Design review of a minibinder against an ASCH domain-containing protein

The target was an ASCH domain-containing protein, possibly a single domain of it, and the site was a patch of helices and loops with a short stretch of strand.

Target sequence: MTSADYSHLPKAEFAFPGPLRDKLVAAILDGSKTSTTGILADYELSGDPLPQPGEHSVLVDSADQPVGIIEVTEVKTAPLSDVDLAHVIDEGEGNTSVADWRADHESFWHSDAMREAMGDPNFTVDDSTIVVLERFRLITNLR

Starting minibinder, 91 residues: GKRERIKVEILDVAREALARSGVEEATLEVKPKAVLIRIRHNGRDLYILVVFEDDGSMKLYAFDHTDAEVMFYSDVDDLFRDLKESIEALR

Modelled complex:
């Protein structure tokens, strides 16, 4: 596959470039990360469309270099209480329980940083909060 | 005071880094205890938030709605360097 085959695809960028991106990219490339979680309210605030199955994107590393092509395979909206262990493990972040995953994510979601970004000083998630559960796969390794 | 001077320098560093980056759009907001940089880049909303602590230390959050890194600083030159690097890495 040449760069012309994917140069028109949107970039898949995880986090800011740096150690966190490197960790997430490595997990995608080794197959341990095949899911991610968003909050529906984020999409509503940004006006960004939800991802759709079949969408392709170019995974980039911290040097902005293409390292893979990923395809969205499944997108669901569901209450946060419906997140199961399989999804949590497939996030590839090393969590081995839903409770630990919830604690980590709620620590961020309830942070001042997240509240500033949302423009809502009272932003809170709970079991009824609708999340966007996305699954994807690496279809081409470009390393 | 000293905090207000640091806020001005954050804005200057950020503006210079943004000019050297691939960032499409950004806004800079100064708050009583923070500076927020909202970035639109490659169809994503990204944020940098610098928070001034009561003890004189500072935090830098570099995040999107999914993932965040937090860095802690007592030295403003270290903060300025990492702020510049975080923005300039967005190509």
């Amino acid at each position: 596959m040449t760069s012309a085959d994917y140069s028109h695809l949107p970039k898949a960028e995880f986090a800011f470039p740096g150690p966190l991106r490197d960790k997430l990219v490595a997990a995608i490339l080794d197959g341990s990360k095949t899911s991610t979680t968003g909050i529906l309210a984020d999409y509503e605030l940004s006006g960004d469309p939800l991802p759709q199955p079949g969408e392709h994107s170019v995974l980039v590393d911290s040097a902005d270099q293409p390292v893979g092509i990923i395809e969205v395979t499944e997108v669901k909206t569901a209450p946060l209480s419906d997140v199961d262990l399989a999804h949590v493990i497939d996030e590839g972040e090393g969590n081995t329980s839903v409770a630990d995953w919830r604690a980590d994510h709620e620590s961020f979601w309830h942070s001042d940083a997240m509240r500033e970004a949302m423009g809502d000083p009272n932003f809170t998630v709970d079991d009824s909060t609708i999340v966007v559960l996305e699954r994807f796969r690496l279809i081409t390794n470009l390393r | 005071g000293k905090r207000e001077r640091i806020k001005v320098e954050i804005l200057d560093v950020a503006r210079e880094a943004l000019a050297r980056s691939g960032v499409e759009e950004a806004t800079l907001e100064v708050k009583p205890k923070a500076v927020l940089i909202r970035i639109r880049h490659n169809g994503r909303d990204l944020y940098i938030l610098v928070v001034f602590e009561d003890d004189g230390s500072m935090k830098l959050y570099a995040f999107d709605h999914t993932d965040a890194e937090v860095m802690f600083y007592s030295d403003v030159d270290d903060l300025f360097r990492d702020l510049k690097e975080s923005i300039e890495a967005l190509r």

The target offered nonpolar surface at F16, P17 and L20, and along a helical stretch bearing F108, A113, M114 and A117. Its acidic residues at the site included E13, D42, D48, E93, D112 and E116. All structures and binding changes described here came from computational modelling, and none was measured. Each mutant carried one substitution in the binder and was compared with the running best, initially the starting design.

Y47I underperformed in silico by a wide margin. Y47, on the binder's third strand, had rested against target A117, whereas isoleucine met A113 and the pose shifted. Binder K31 traded its salt bridge with target E116 for one with D112, and binder R38 lost its hydrogen bond to the E116 backbone. The aromatic ring probably helped seat the sheet against this helix in a way that a shorter, branched side chain could not.

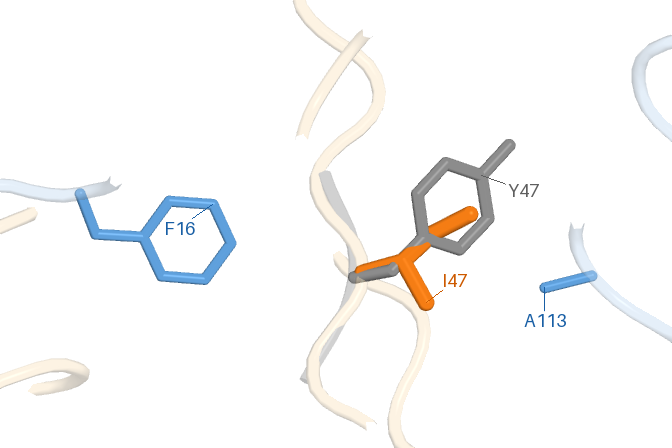
Y47I near target F16 and A113, with the old binder laid onto the new pose, the old side chain gray, the new one orange and target residues blue. In every panel, a dashed line is a polar contact in that particular model; some don't hold up in repeat predictions, and the text doesn't count them.

H65R was predicted to improve binding and became the running best. The histidine, in a binder loop, had hydrogen-bonded to target D42 and touched M114. Arginine gave up M114 but formed salt bridges with D42 and D48, lay against Y43 and hydrogen-bonded to S46. Binder D64 also gained a hydrogen bond to the backbone of target A15. A long, positive side chain appeared well matched to this acidic patch.

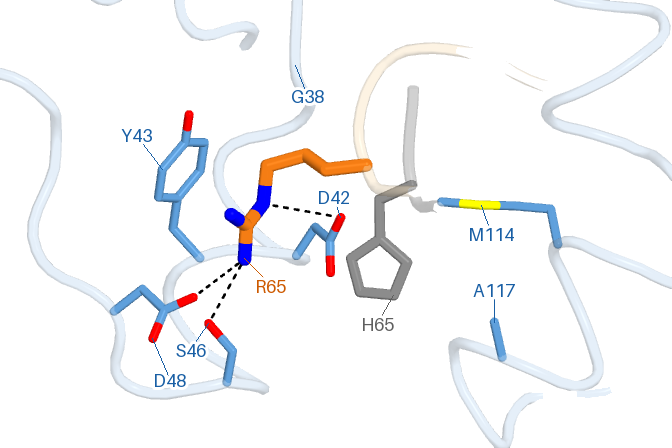
H65R among target D42, Y43, S46, D48 and M114.

With L90V, predicted affinity was much lower. L90, near the binder's C terminus, had contacted both F16 and P17 of the target, while valine reached only F16. Binder R38 also lost its hydrogen bonds to the backbone of target E116 and A117. Valine is one carbon shorter and seemingly fitted this nonpolar surface less well.

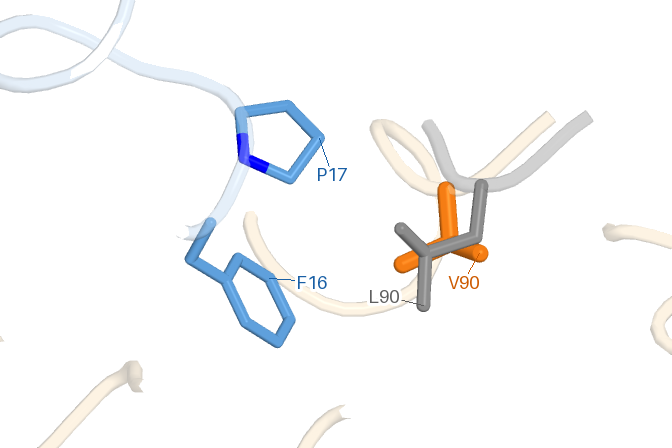
L90V beside target F16 and P17.

E69L was far inferior by the score. Glutamate on the binder's fifth strand had lain against target L20, and leucine contacted P19 instead. Losing L20 may have mattered, but this small exchange did not readily explain so large a drop.

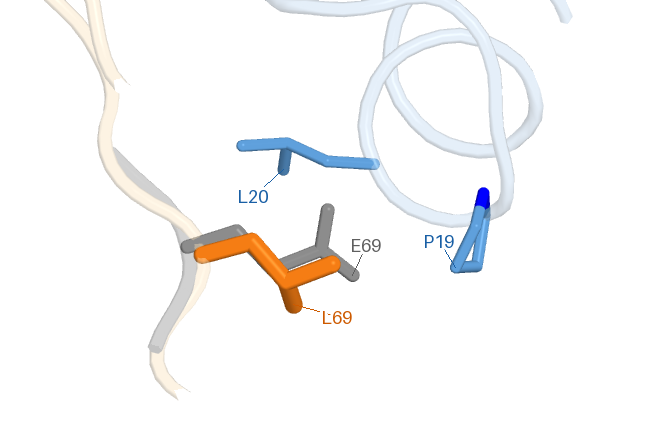
E69L with target P19 and L20.

R44D was predicted to impair binding severely. R44, on the binder's third strand, had lain along target E13 and hydrogen-bonded to the backbone of E13 and A15, despite the like charge of target R21 nearby. Aspartate lost those bonds and put a negative charge beside E13, and binder R38 lost its bond to target A117. Both the missing hydrogen-bond donors and the repulsion probably contributed.

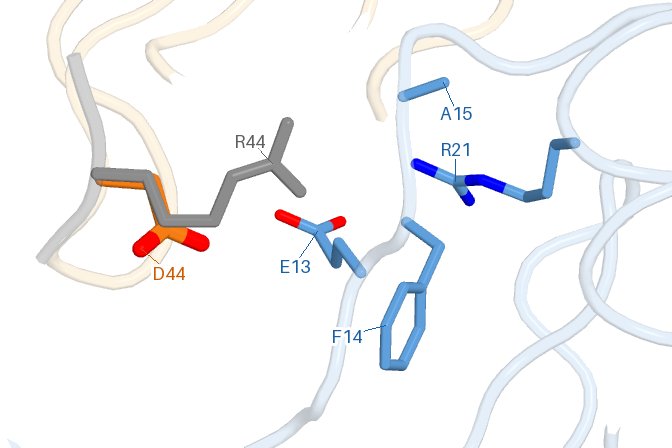
R44D near target E13, F14, A15 and R21.

A89M left predicted affinity about the same. Both alanine and methionine, on the binder's second helix, touched target P17, and the mutant added a contact between binder S86 and target F16. The extra nonpolar bulk brought no evident benefit, so alanine stayed.

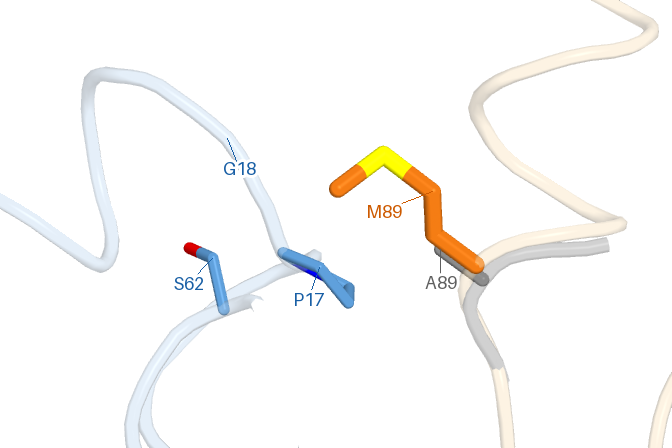
A89M alongside target P17, G18 and S62.

D45R outperformed the running best in silico and was carried forward with H65R. Aspartate on the binder's third strand had sat close to the like charge of target D48. Arginine only grazed D48, and binder L49 lost its contact with target A113. The gain therefore seemed to come from relieving repulsion and better complementing an acidic surface, since no steady salt bridge appeared.

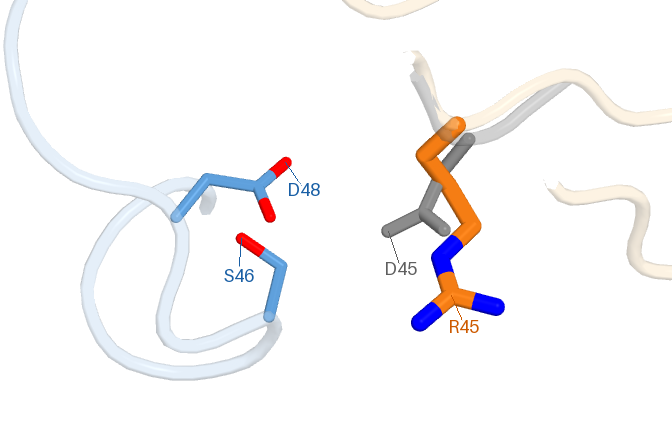
D45R with target S46 and D48.

L90Y, made on H65R+D45R, was predicted to diminish binding greatly. Tyrosine kept the leucine's contacts with target F16 and P17, but hydrogen bonds were lost from binder R38 to the target E116 backbone and from binder R44 to the target A15 backbone. The larger ring may have disturbed the seating of the binder. Together with the valine result, this suggested a narrow tolerance for size and shape here.

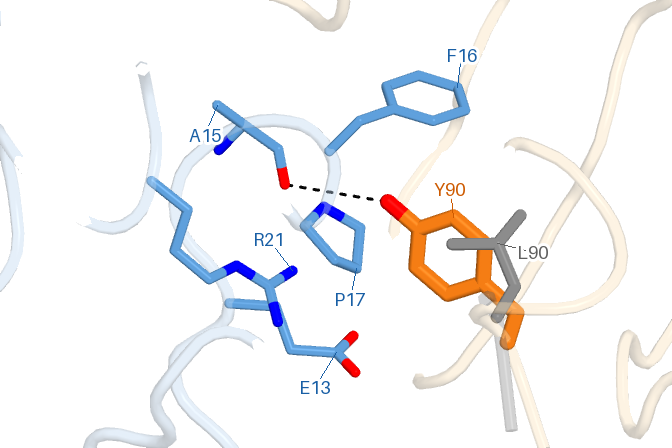
L90Y amid target E13, A15, F16, P17 and R21.

A62L was level with the running best by the score. Leucine on the binder's fourth strand touched target F16, as alanine had, and found no new partner. There was apparently room for a larger side chain but no reward for it, and the substitution was not kept.

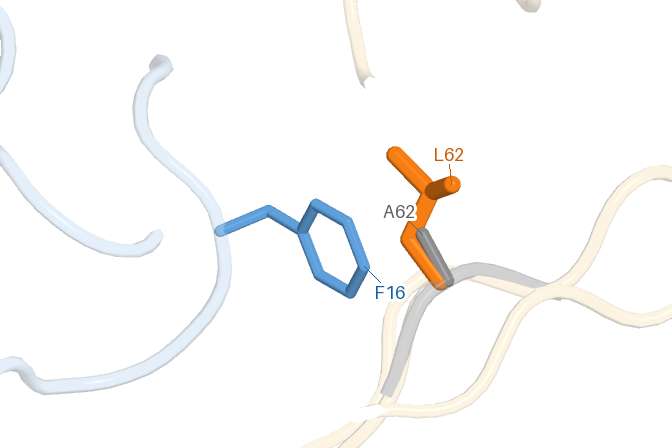
A62L next to target F16.

Predicted affinity was far lower for D67W. The aspartate, in a binder loop, had touched target L24 while lying near the like charge of E93. Tryptophan removed that charge, kept L24 and added target L20 and K33, while binder L49 exchanged target D112 for A113. These contacts did not account for the loss, although the bulky ring may have been hard to accommodate in partly polar surroundings.

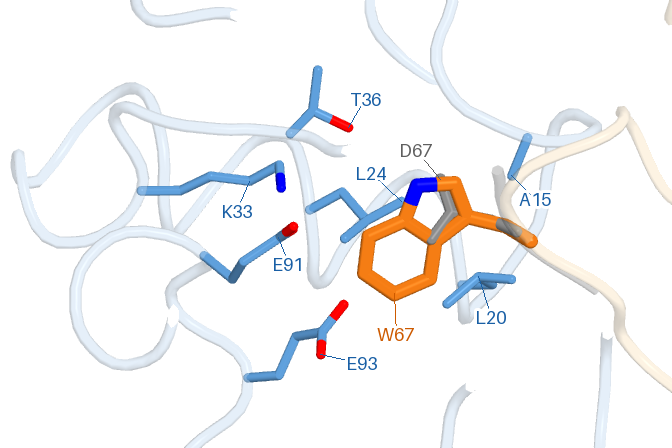
D67W among target L20, L24, K33 and E93.

R44L underperformed heavily in silico. Leucine still lay against target E13 but could not make the arginine's hydrogen bonds to the E13 and A15 backbone. Binder L36 and R38 also lost their contacts with target E116, and a new salt bridge from binder R45 to target D48 did not compensate. Since neutral and acidic replacements both fared poorly, the backbone hydrogen bonds were the likeliest reason for the preference for arginine.

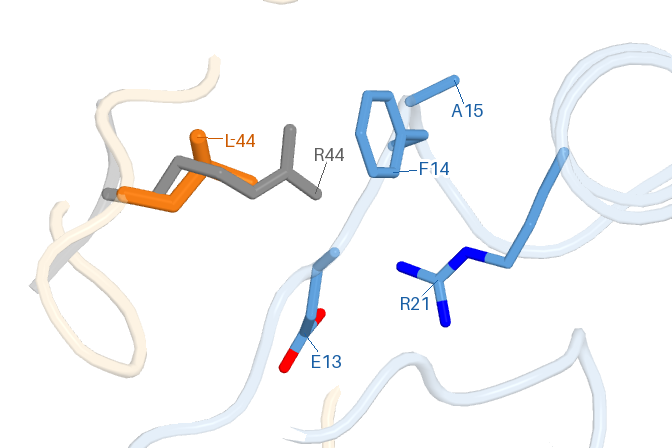
R44L beside target E13, F14, A15 and R21.

Y61S made no appreciable difference to predicted binding and was not adopted. Tyrosine on the binder's fourth strand had rested on target A113, which serine scarcely reached. Meanwhile binder L49 picked up A113, and binder R45 hydrogen-bonded to the backbone of target S46. Either the ring contributed little or these gains offset its removal.

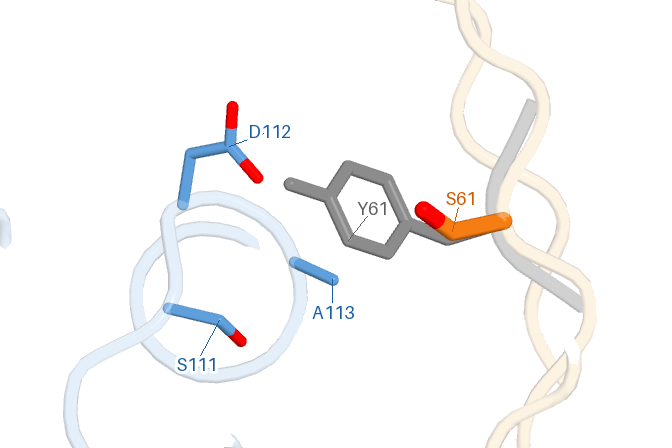
Y61S near target S111, D112 and A113.

E4K performed about as well as the running best in silico. Neither glutamate nor lysine at this position on the binder's first helix made any lasting contact with the target, which probably explained the indifference to a charge reversal. Glutamate was retained.

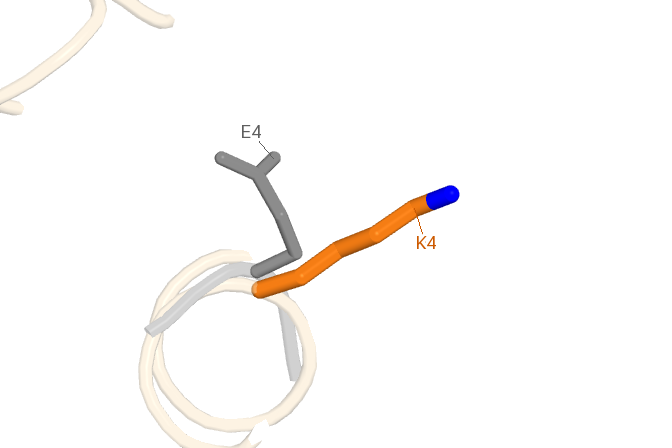
E4K, with no target residue close enough to be drawn.

With T66N, predicted affinity was essentially unchanged. Threonine in the binder loop had only brushed target T36, T37, G38 and F108, whereas asparagine hydrogen-bonded to T36 and the backbone of T37. Polar groups must shed water to pair up, and that cost may have cancelled the benefit. Threonine stayed.

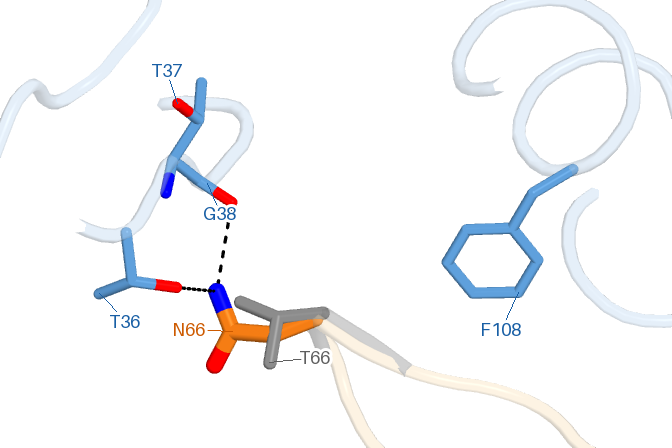
T66N with target T36, T37, G38 and F108.

Y47I, now made on H65R+D45R, was again far inferior by the score. This time isoleucine kept the contact with target A117, and binder R45 gained a salt bridge with target D42. However, binder L36 came away from target E116, and binder R38 lost its hydrogen bond to the A117 backbone. An R38 bond was thus lost in both backgrounds, supporting the inference that tyrosine helped position its neighbours against the target helix.

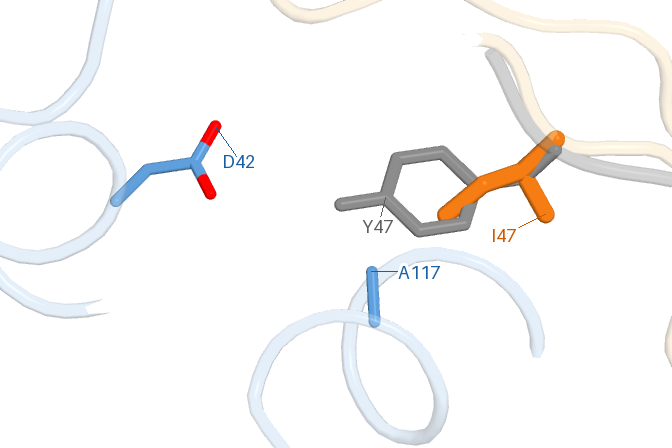
Y47I near target D42 and A117.

R65P was predicted to diminish binding sharply. Proline still touched target D42 but lost the arginine's salt bridges to D42 and D48, its hydrogen bond to S46 and its contact with Y43. Binder R38 and R44 also lost bonds to the target backbone. Beyond removing the charge, proline may have constrained the binder loop unfavorably.

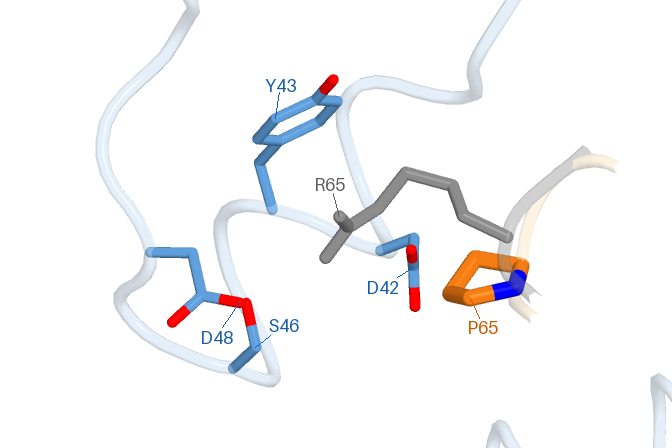
R65P among target D42, Y43, S46 and D48.

F63V greatly underperformed the running best in silico. Phenylalanine on the binder's fourth strand had spanned target F108, A113 and A117, and valine kept only F108. The pose shifted, with binder K31 moving from target E116 to D112 and binder L36 also leaving E116. The broad ring appeared to anchor the sheet on this nonpolar face.

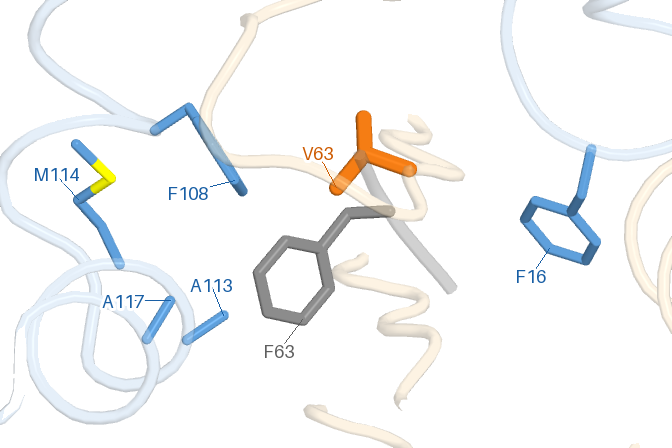
F63V with target F16, F108, A113, M114 and A117.

D67N was predicted neither to improve nor to impair binding, and it was not kept. Asparagine preserved the contact with target L24, added A15 and removed the like-charge pairing with E93. That repulsion therefore seemed minor, and the poor showing of tryptophan here more likely reflected its bulk than the loss of charge.

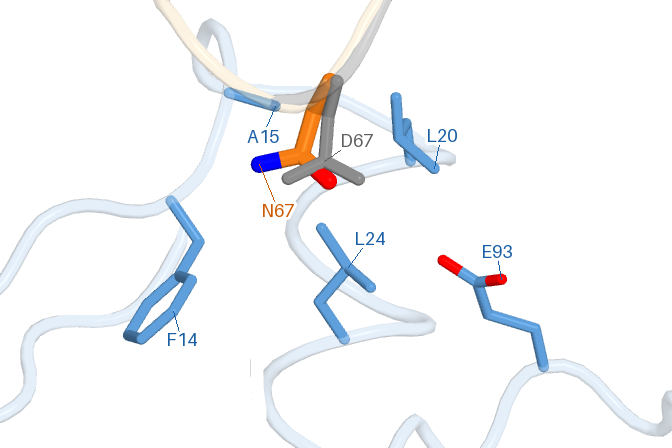
D67N near target A15, L20, L24 and E93.

A62M was on a par with the running best by the score, so alanine remained. Methionine contacted target F16, just as alanine and leucine had, and binder L49 regained target A113. Alanine seemed to supply all the useful packing at this position.

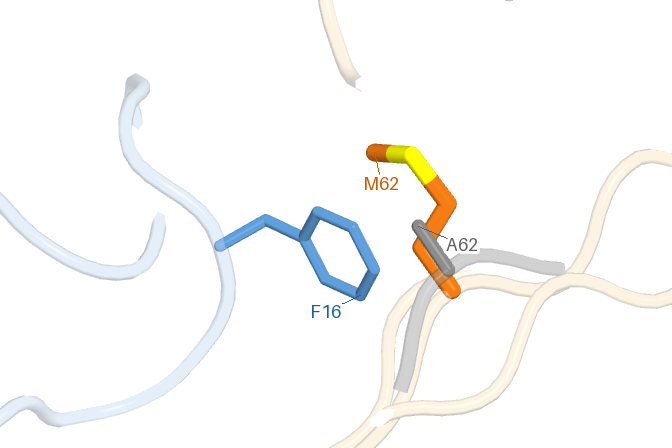
A62M beside target F16.

The best design overall was H65R+D45R. It was far superior to the start by the score, and its interface was predicted with confidence.

Final sequence: GKRERIKVEILDVAREALARSGVEEATLEVKPKAVLIRIRHNGRRLYILVVFEDDGSMKLYAFDRTDAEVMFYSDVDDLFRDLKESIEALR

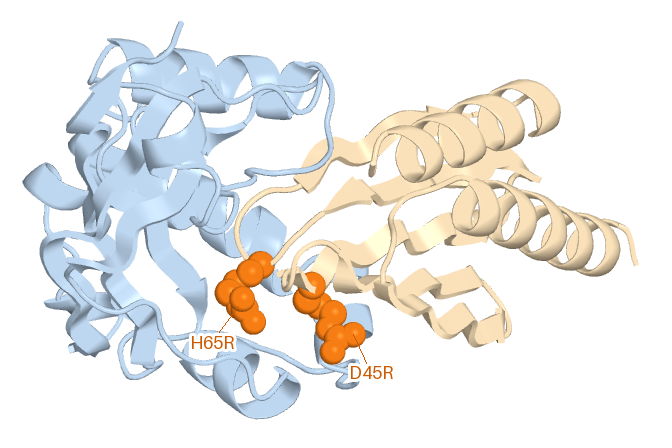
The whole final complex, with the target pale blue, the binder pale orange and the H65R+D45R side chains as orange spheres.

The predictions favored a binder that brought positive charge to the target's acidic patch at D42 and D48. Arginine at binder position 65 engaged that patch directly, while arginine at 45 replaced an acid that had faced it. They also favored arginine at binder position 44, apparently as a long hydrogen-bond donor to the backbone of target E13 and A15. The main nonpolar anchors were aromatic Y47 and F63 on the binder's sheet, set against the target face formed by F108, A113 and A117, and binder L90 against target F16 and P17. Binder R38 was never substituted, but its bonds to the target backbone were disrupted in many of the poorest mutants, so they seemed worth preserving.

The predictions disfavored shorter, branched replacements for those aromatics, valine or tyrosine at binder position 90, aspartate or leucine at 44, proline at 65, tryptophan at 67 and leucine in place of E69. Binder positions 4, 61, 62, 66 and 89 tolerated the substitutions tried, as 67 did asparagine, without gaining from them. Added bulk or new contacts alone were not enough to boost predicted binding, which rose when the binder's charge matched the acidic patch and its anchors stayed intact.